# Side-chain edits in a minibinder against an Acinetobacter S1C family serine protease

The binder covers a broad surface of an S1C family serine protease from Acinetobacter. This surface includes an aromatic patch where a helix meets several strands, a strand with backbone groups available for hydrogen bonding, and a scattering of charged side chains.

Target sequence: MKKILFALLIFSFQSVFANPYMENYEFTEEYEDIRNSKDTKFLKPNEKVTVRYIDGVEEYFNYLSEGYVALGFSNFVSNSASNQEAIEQAKKVKAPLVLIIKTLLDQSFNINNVPKQSTNQLFYNFDAAFLALDESYKQTTLGIQFSDLPHDLVKKYQRNTGILVFLVYKNGPAYRSNILRDDVITQINGREVWKDNFSTILNEEKSKATPLKLTVIRDSTSKIIPVTLGW

Starting binder sequence: MKEKSIEEIIKILYKKYEEFKKKLKKLKKKGFPYRELEKEVNEFEKELKKYVREYTDDEEERKKLEKIVAVLVNRLLFFISRFSTYDPD

Modelled complex:
Amino acid sequence: MKKILFALLIFSFQSVFANPYMENYEFTEEYEDIRNSKDTKFLKPNEKVTVRYIDGVEEYFNYLSEGYVALGFSNFVSNSASNQEAIEQAKKVKAPLVLIIKTLLDQSFNINNVPKQSTNQLFYNFDAAFLALDESYKQTTLGIQFSDLPHDLVKKYQRNTGILVFLVYKNGPAYRSNILRDDVITQINGREVWKDNFSTILNEEKSKATPLKLTVIRDSTSKIIPVTLGW
Amino acid sequence: MKEKSIEEIIKILYKKYEEFKKKLKKLKKKGFPYRELEKEVNEFEKELKKYVREYTDDEEERKKLEKIVAVLVNRLLFFISRFSTYDPD
């Protein structure tokens, strides 16, 4: 009797109360590290979840530049998904913030045979990111995220050294010095850098003197940018 | 001759999207950064738009299909942002 009742409740719950944000949720690969982090500001008991609609990936990167980290993502098509369903998933994963890209689709997109009750049903694509603030980025020296020099820039600049700037954290040393995404840093105080030696050379040079002098290629033009350290 | 319906074209676009998403995962494993993955997505968008133009000269059909292409491209851009290999300094 208990097993039958339990099975009926599970079936009824799945049939009636399906939540597309939950059903289509994927944790980031880093989630277990983030979950165990002391620096991540997860949703507190009784804290309100913020839901924000954004226009695209660039706006998402702006939130990353403010110290947000992604816990997970949901992606699906729906004609009826609600903010409350997003909030329910956010509470489950303890995300204080949900960013949603909601894109109107043509009615013909419903080709997989949901019966139309009305010719005015609209379908939307939803891309959602579930975020929490983590201020540990303020422990970095320059306040950037970087990668190796990609192949197109290796060819364009005729070099295989340097690092590519991807993210510049707001109000950090690089930000204040007008370092930008897609800048290529080739030298610190005249010392050539690449992915494998960047952190070592940065740490050695910051011990000697400030401001640091970064040699930067931007739009094929090389310049030296002084960077004053400190958050 | 018999031509494909718009619904069949939409299914083909989704199939191309899923296959391309697998390609992006392979490129990520090879260490491609966001900038190079974004370049691949932009080239894929050009291919899908060309496919749509080859299917139809009708402006209303083209607008509908290009909106689907834009959705799939935005999904791909969001998807590759999840695979960032960037290091904090």

The 89-residue binder has three helices and a C-terminal tail. At the start, its F78 lies on the aromatic patch, its R35 pairs with target D152 and D182, and its tail runs beside target residues 141–147. All structures and changes in binding described here come from computation, not experiment. Each variant is made from the working design, the best so far, and compared with it.

## 1. N74D and D89V

With N74D and D89V, the variant is a better predicted binder and becomes the working design. Position 74, in helix 3, has no steady target contact in either form. At the tail's tip, V89 hydrogen bonds through its backbone to target L142, G143 and I144, while its side chain rests against target I144, F146 and F198. Valine plausibly suits these nonpolar neighbours better than a charged aspartate, although the two edits are not tested separately.

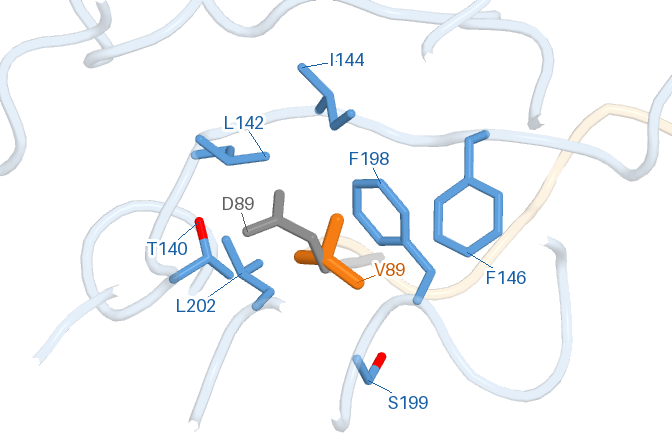
D89V is shown near target I144, F146 and F198, with the old side chain gray, the new one orange and target residues blue. The close-ups each come from a single predicted structure, whose polar contacts are dashed; the discussion ignores those that don't recur across predictions.

## 2. R35K and F78Y

R35K and F78Y are predicted to weaken binding greatly, and neither is kept. In the working design, R35 in helix 2 forms salt bridges with target D152 and D182, and F78 in helix 3 sits against target V57, Y60, F73, I101 and D127. The variant cannot be placed reliably on the target, so its contacts offer no explanation.

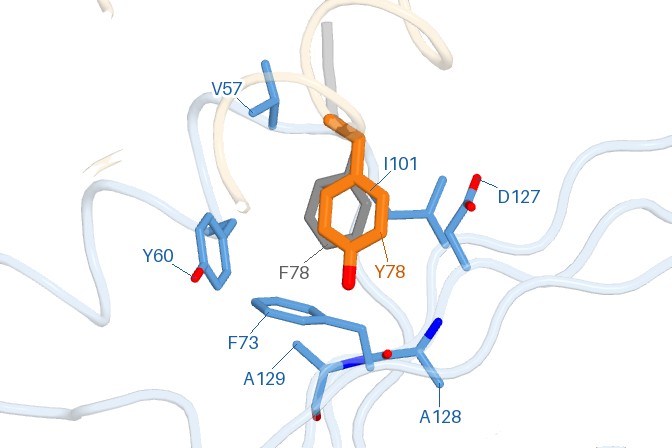
F78Y is shown among target V57, Y60, F73, I101 and D127.

## 3. F78L, T85Y, Y86I and V89L

Computed binding goes down with F78L, T85Y, Y86I and V89L, so the working design stands. The smaller L78 retains target Y60 and F73 but loses V57, I101 and D127. The binder shifts and its tail rearranges: Y85 bonds to the backbone of target F146, I86 keeps only target Q145, and L89 leaves the nonpolar site for target Q139 and T140. Poorer filling of the aromatic patch and displacement of the tip could both contribute.

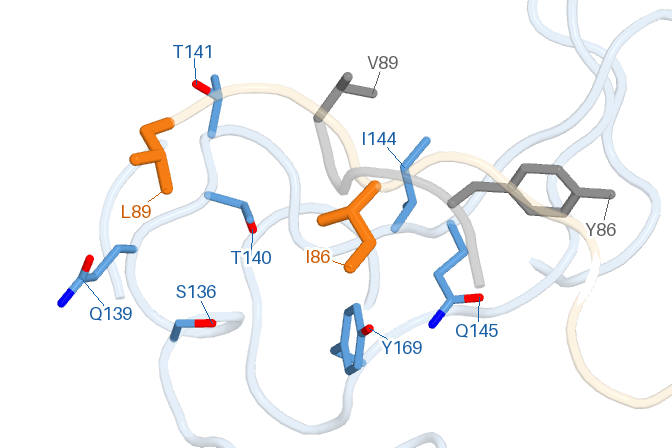
V89L and Y86I are shown near target Q139, T140 and Q145, with the old binder laid onto the new pose.

## 4. K28E, F78Y and Y86E

K28E, F78Y and Y86E give a much poorer predicted binder and are discarded. In helix 1, E28 replaces a salt bridge to target E29 with a pairing of like charges. E86 keeps target F146 and pairs with K195, but loses Q145, S147 and F166. Y78 has the same neighbours as phenylalanine, though its hydroxyl may be costly to bury among them. That would also fit variant 2, but neither variant isolates F78Y.

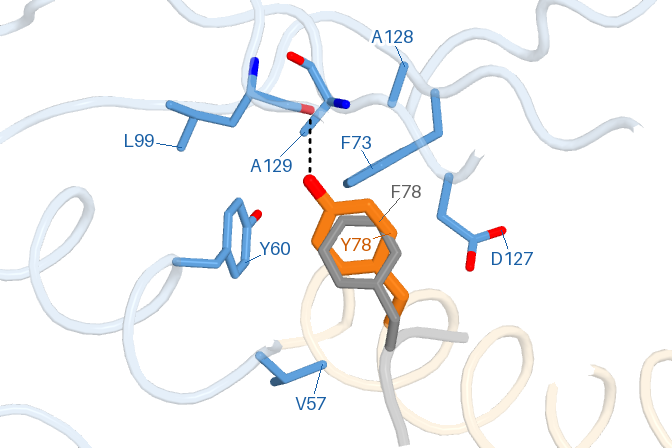
F78Y is shown with target V57, Y60, F73, L99 and D127.

## 5. K26E, K64R and R75Q

The modelled interaction gets stronger with K26E, K64R and R75Q, and all are carried forward. Binder position 26 makes no lasting contact before or after. In helix 3, R64 exchanges lysine's contact with target F109 for a salt bridge to target D106. Q75 keeps the hydrogen bond to target N125 and loses the one to target N75. The new charge pair is a plausible source of the gain, while a neutral amide appears sufficient at binder position 75.

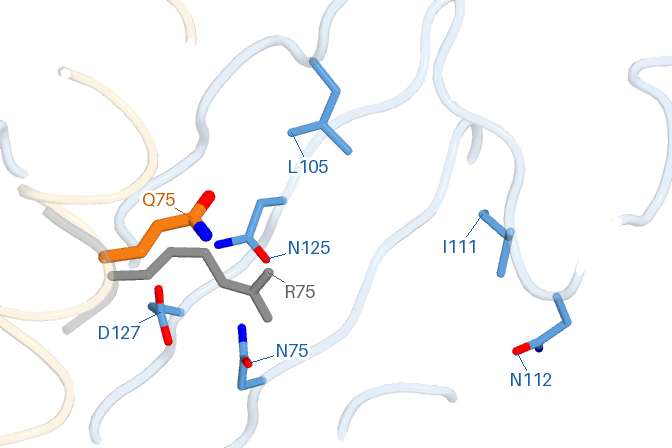
R75Q is shown beside target N75, N125 and D127.

## 6. L37K, I68V, Y86R and P88R

L37K, I68V, Y86R and P88R are predicted to strengthen binding, and this variant becomes the working design. Position 37 stays out of steady contact, and V68 touches target D106 as isoleucine does. R86 gives up tyrosine's contacts with target Q145, F146, S147 and F166 and lies against target E30. Where proline touches target Y169, R88 hydrogen bonds to target S136 and lies along T140 and Q145. These polar contacts may offset the loss of the tyrosine, but the gain belongs to the edits as a group.

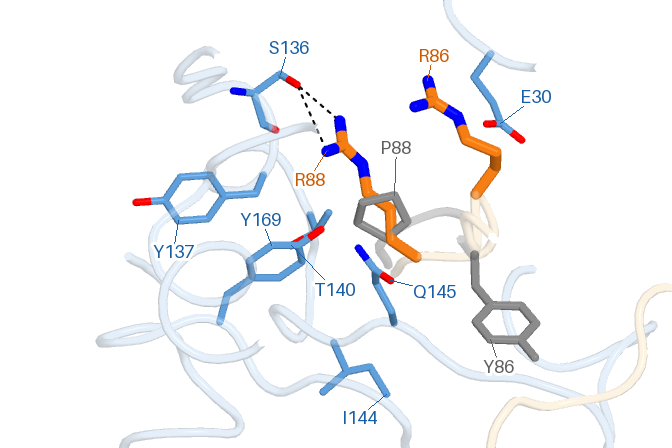
P88R and Y86R are shown with target E30, S136, T140 and Q145.

## 7. P33K and E47K

Computed binding falls sharply with P33K and E47K, and both are dropped. Binder P33, in the loop before helix 2, rests on target P150, whereas K33 brings a positive charge near target K195. Position 47 has no steady contact in either form. Elsewhere, the binder loses its hydrogen bond from Q75 to target N125 and the contact of F78 with target F73. Both repulsion and the loss of proline's rigidity may matter.

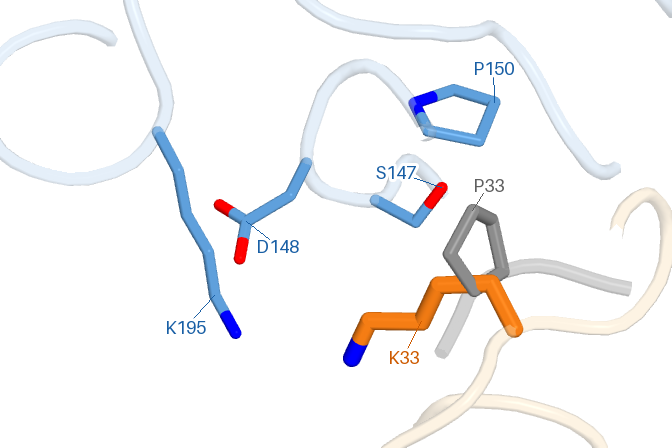
P33K is shown near target P150 and K195.

## 8. V68K, Q75L and S84V

The variant with V68K, Q75L and S84V is a poorer predicted binder and is not kept. K68 forms a salt bridge with target D106 while binder R64 loses its own, so one charge pair merely replaces another. L75 touches target T103 and N125, but its side chain cannot hydrogen bond. V84 adds a contact with target F166. The added packing may not repay the lost hydrogen bonds, which include that of binder E36 to target H151.

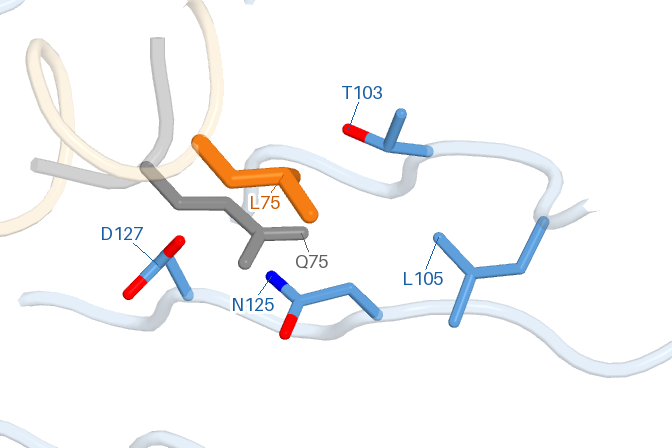
Q75L is shown beside target T103, L105 and N125.

## 9. E7Q, R35K, R64H and R88W

E7Q, R35K, R64H and R88W make the modelled interaction much weaker, leaving the working design unchanged. Q7 only grazes target S108. K35 keeps the salt bridge to target D182 but loses D152, suggesting that arginine's broader charged group spans the two acids better. H64 hydrogen bonds to target D106 in place of a salt bridge. W88 lies against target S136, Y137, T140 and Y169 without arginine's hydrogen bonds.

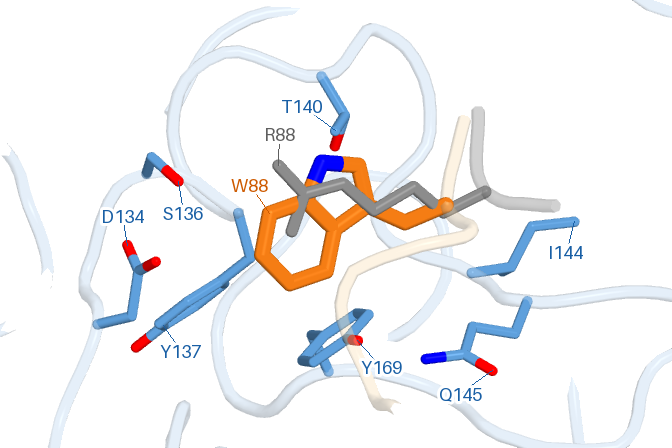
R88W is shown among target S136, Y137, T140 and Y169.

## 10. K23R, V68I and D87K

K23R, V68I and D87K are predicted to weaken binding substantially and are set aside. Position 23 has no steady target contact, and I68 still touches target D106. In the tail, K87 retains the backbone hydrogen bond to target F146 but loses aspartate's salt bridge to target K195. Charge reversal at binder position 87 is the most evident explanation.

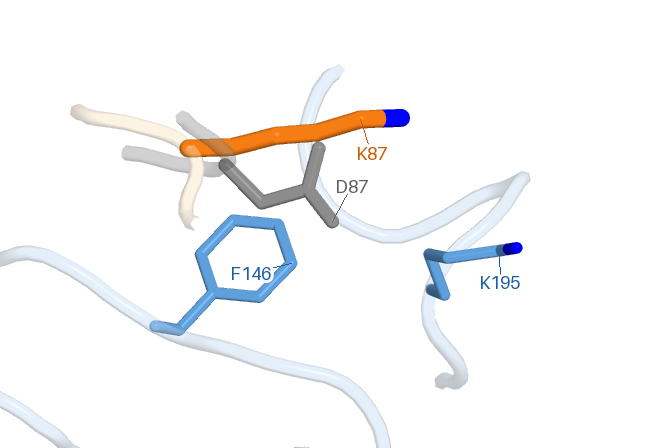
D87K is shown with target F146 and K195.

## 11. Y34E, E36D and L77V

Y34E, E36D and L77V yield a far poorer predicted binder and are not retained. In helix 2, E34 loses tyrosine's packing against target F61 and F166, and the shorter D36 no longer reaches target H151. V77 loses a marginal contact with target V57. Binder R35 also parts from target D152, L153 and L164, while gaining a salt bridge to target D148. A carboxylate probably suits the two aromatic rings poorly, and its neighbours in the helix may be displaced with it.

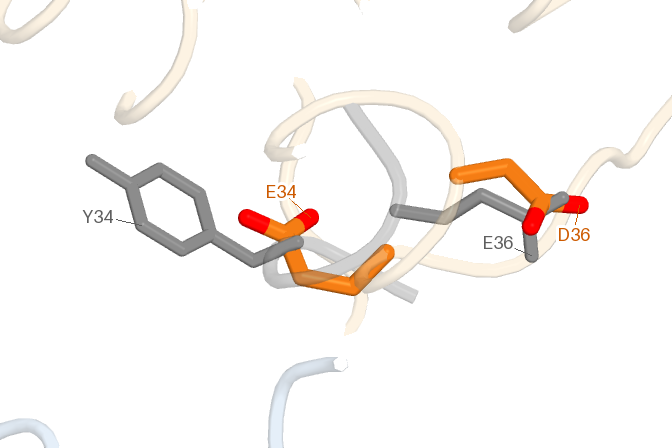
Y34E and E36D are shown with the old binder laid onto the new pose and no target residue close enough to draw.

## 12. K23R and D87K

Computed binding drops steeply with K23R and D87K, and the working design stays. R23 again has no steady contact, and K87 again keeps target F146 without the salt bridge to target K195. Here the binder also shifts, and its Y34 leaves target F61 and F166. Comparison with variant 10 shows that a large loss does not require V68I. D87K is the likelier cause, although K23R accompanies it both times.

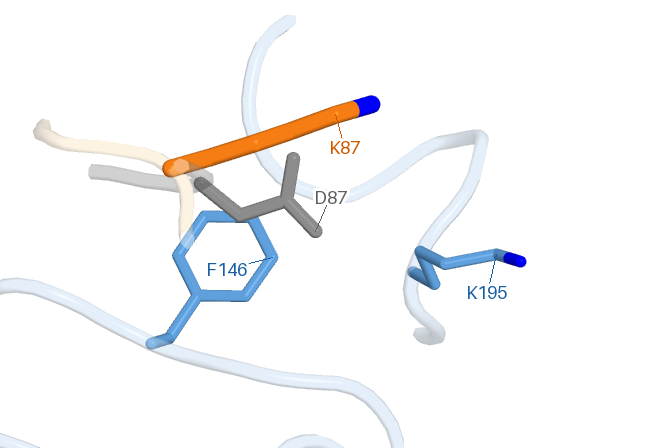
D87K is shown next to target F146 and K195.

## 13. E7Q, R64Y, L77M and T85Q

With E7Q, R64Y, L77M and T85Q, the modelled interaction gets much weaker, and none is carried forward. The uncharged Y64 only brushes target D106, so the salt bridge is gone. Q7 and Q85 make glancing contacts, and M77 makes none that persists. The binder moves, separating its Y34 from target F61 and F166 and its R35 from target D152. The missing charge at position 64 may contribute, but the local contacts do not explain the movement.

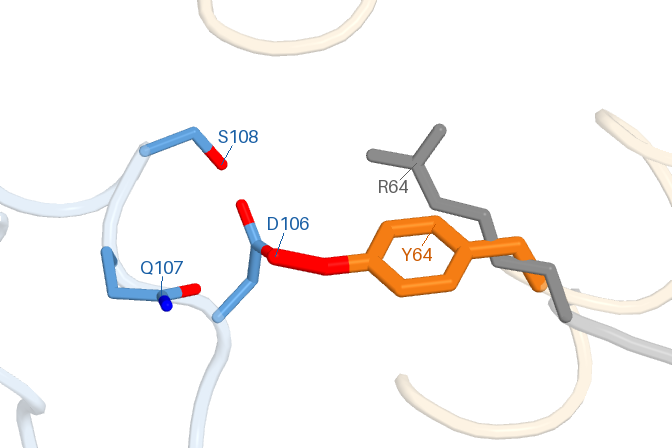
R64Y is shown beside target D106, Q107 and S108.

## 14. Y14W, E36S, L77M and D87W

The variant carrying Y14W, E36S, L77M and D87W is a much poorer predicted binder and is discarded. The binder changes position, with W14 in helix 1 meeting target V77 instead of F109. S36 loses the hydrogen bond to target H151, and M77 has no steady partner. W87 keeps the backbone bond to target F146 and touches K195, but cannot form a salt bridge. As with lysine at position 87, the result is consistent with a preference for negative charge there.

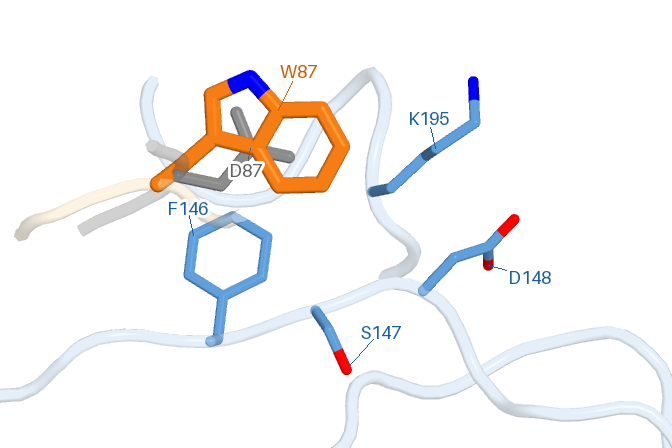
D87W is shown with target F146, S147 and K195.

## 15. I10V, K28Y and V71I

I10V, K28Y and V71I are predicted to weaken binding greatly and are not adopted. The shorter V10 loses target D106, and Y28 exchanges a faint contact with target E29 for one with E30. In helix 3, I71 loses valine's packing against target T103 and only skims L105. The binder shifts, breaking the links from its R35 to target D152 and its E36 to target H151. Extra bulk at position 71 may fit poorly, though these small local changes do not clearly account for so large a loss.

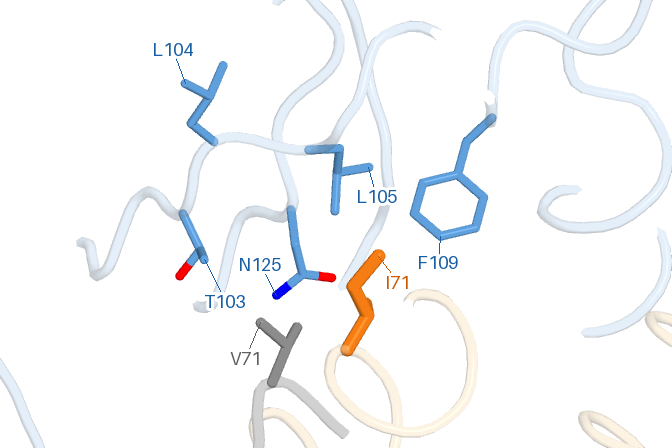
V71I is shown near target T103, L105 and N125.

## 16. E7S, P33R, R64K and T85N

Computed binding goes far down with E7S, P33R, R64K and T85N, so the working design is retained. R33 still touches target P150, but binder Y34 loses target F166 and binder R35 loses its salt bridge to target D152. K64 scarcely reaches target D106 despite its positive charge, and S7 and N85 make only slight contacts. Together with variant 7, this suggests that proline at position 33 helps to position helix 2, although neither variant tests it alone.

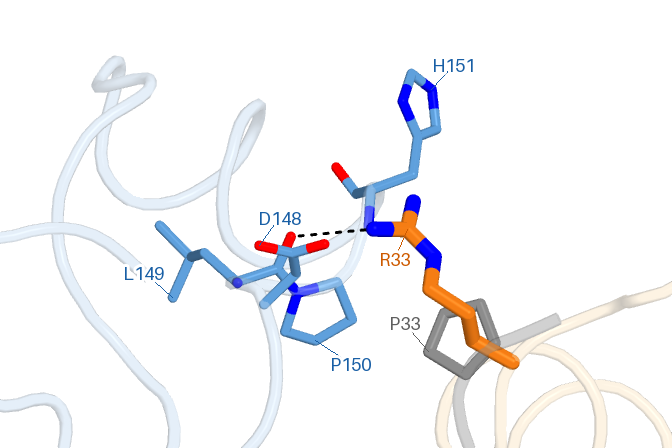
P33R is shown near target D148, P150 and H151, with the old binder laid onto the new pose.

## The final design and what the predictions favor

Variant 6 is the best overall and a far better predicted binder than the starting design. It carries N74D and D89V from variant 1, K26E, K64R and R75Q from variant 5, and its own L37K, I68V, Y86R and P88R.

Final binder sequence: MKEKSIEEIIKILYKKYEEFKKKLKELKKKGFPYREKEKEVNEFEKELKKYVREYTDDEEERKRLEKVVAVLVDQLLFFISRFSTRDRV

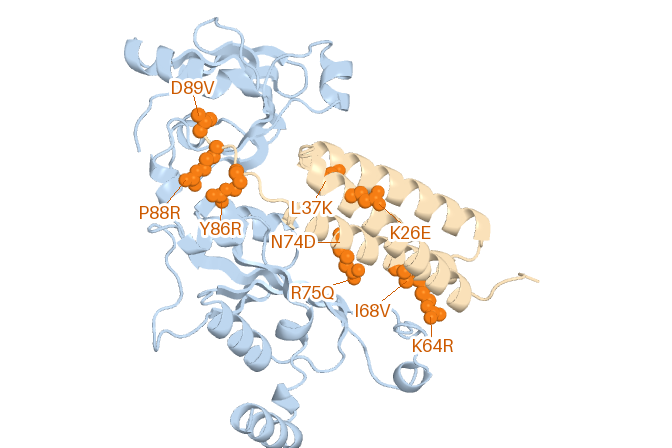
The whole final complex is shown with the target pale blue, the binder pale orange and the side chains that differ from the start as orange spheres.

Because every variant combines edits, the preferences at single positions are inferences. In helix 3, the predictions favor phenylalanine at binder position 78 against target V57, Y60 and F73, arginine at 64 for target D106, a compact valine at 71, and a hydrogen-bonding side chain at 75 for target N125. Binder S81 and R82 also sit in the interface but are never varied.

Around the start of helix 2, they favor proline at binder position 33, an aromatic ring at 34 for target F61 and F166, arginine at 35 between target D152 and D182, and a glutamate at 36 long enough to reach target H151. In the tail, they favor an acid at 87 for target K195, a long hydrogen-bond donor at 88 for target S136, and valine at 89, with its backbone bonded to the target and its side chain against target I144, F146 and F198.

The predictions disfavor variants that put tyrosine or leucine at binder position 78, replace the proline at 33 or the arginines at 35 and 64, shorten the side chain at 36, or remove the negative charge at 87.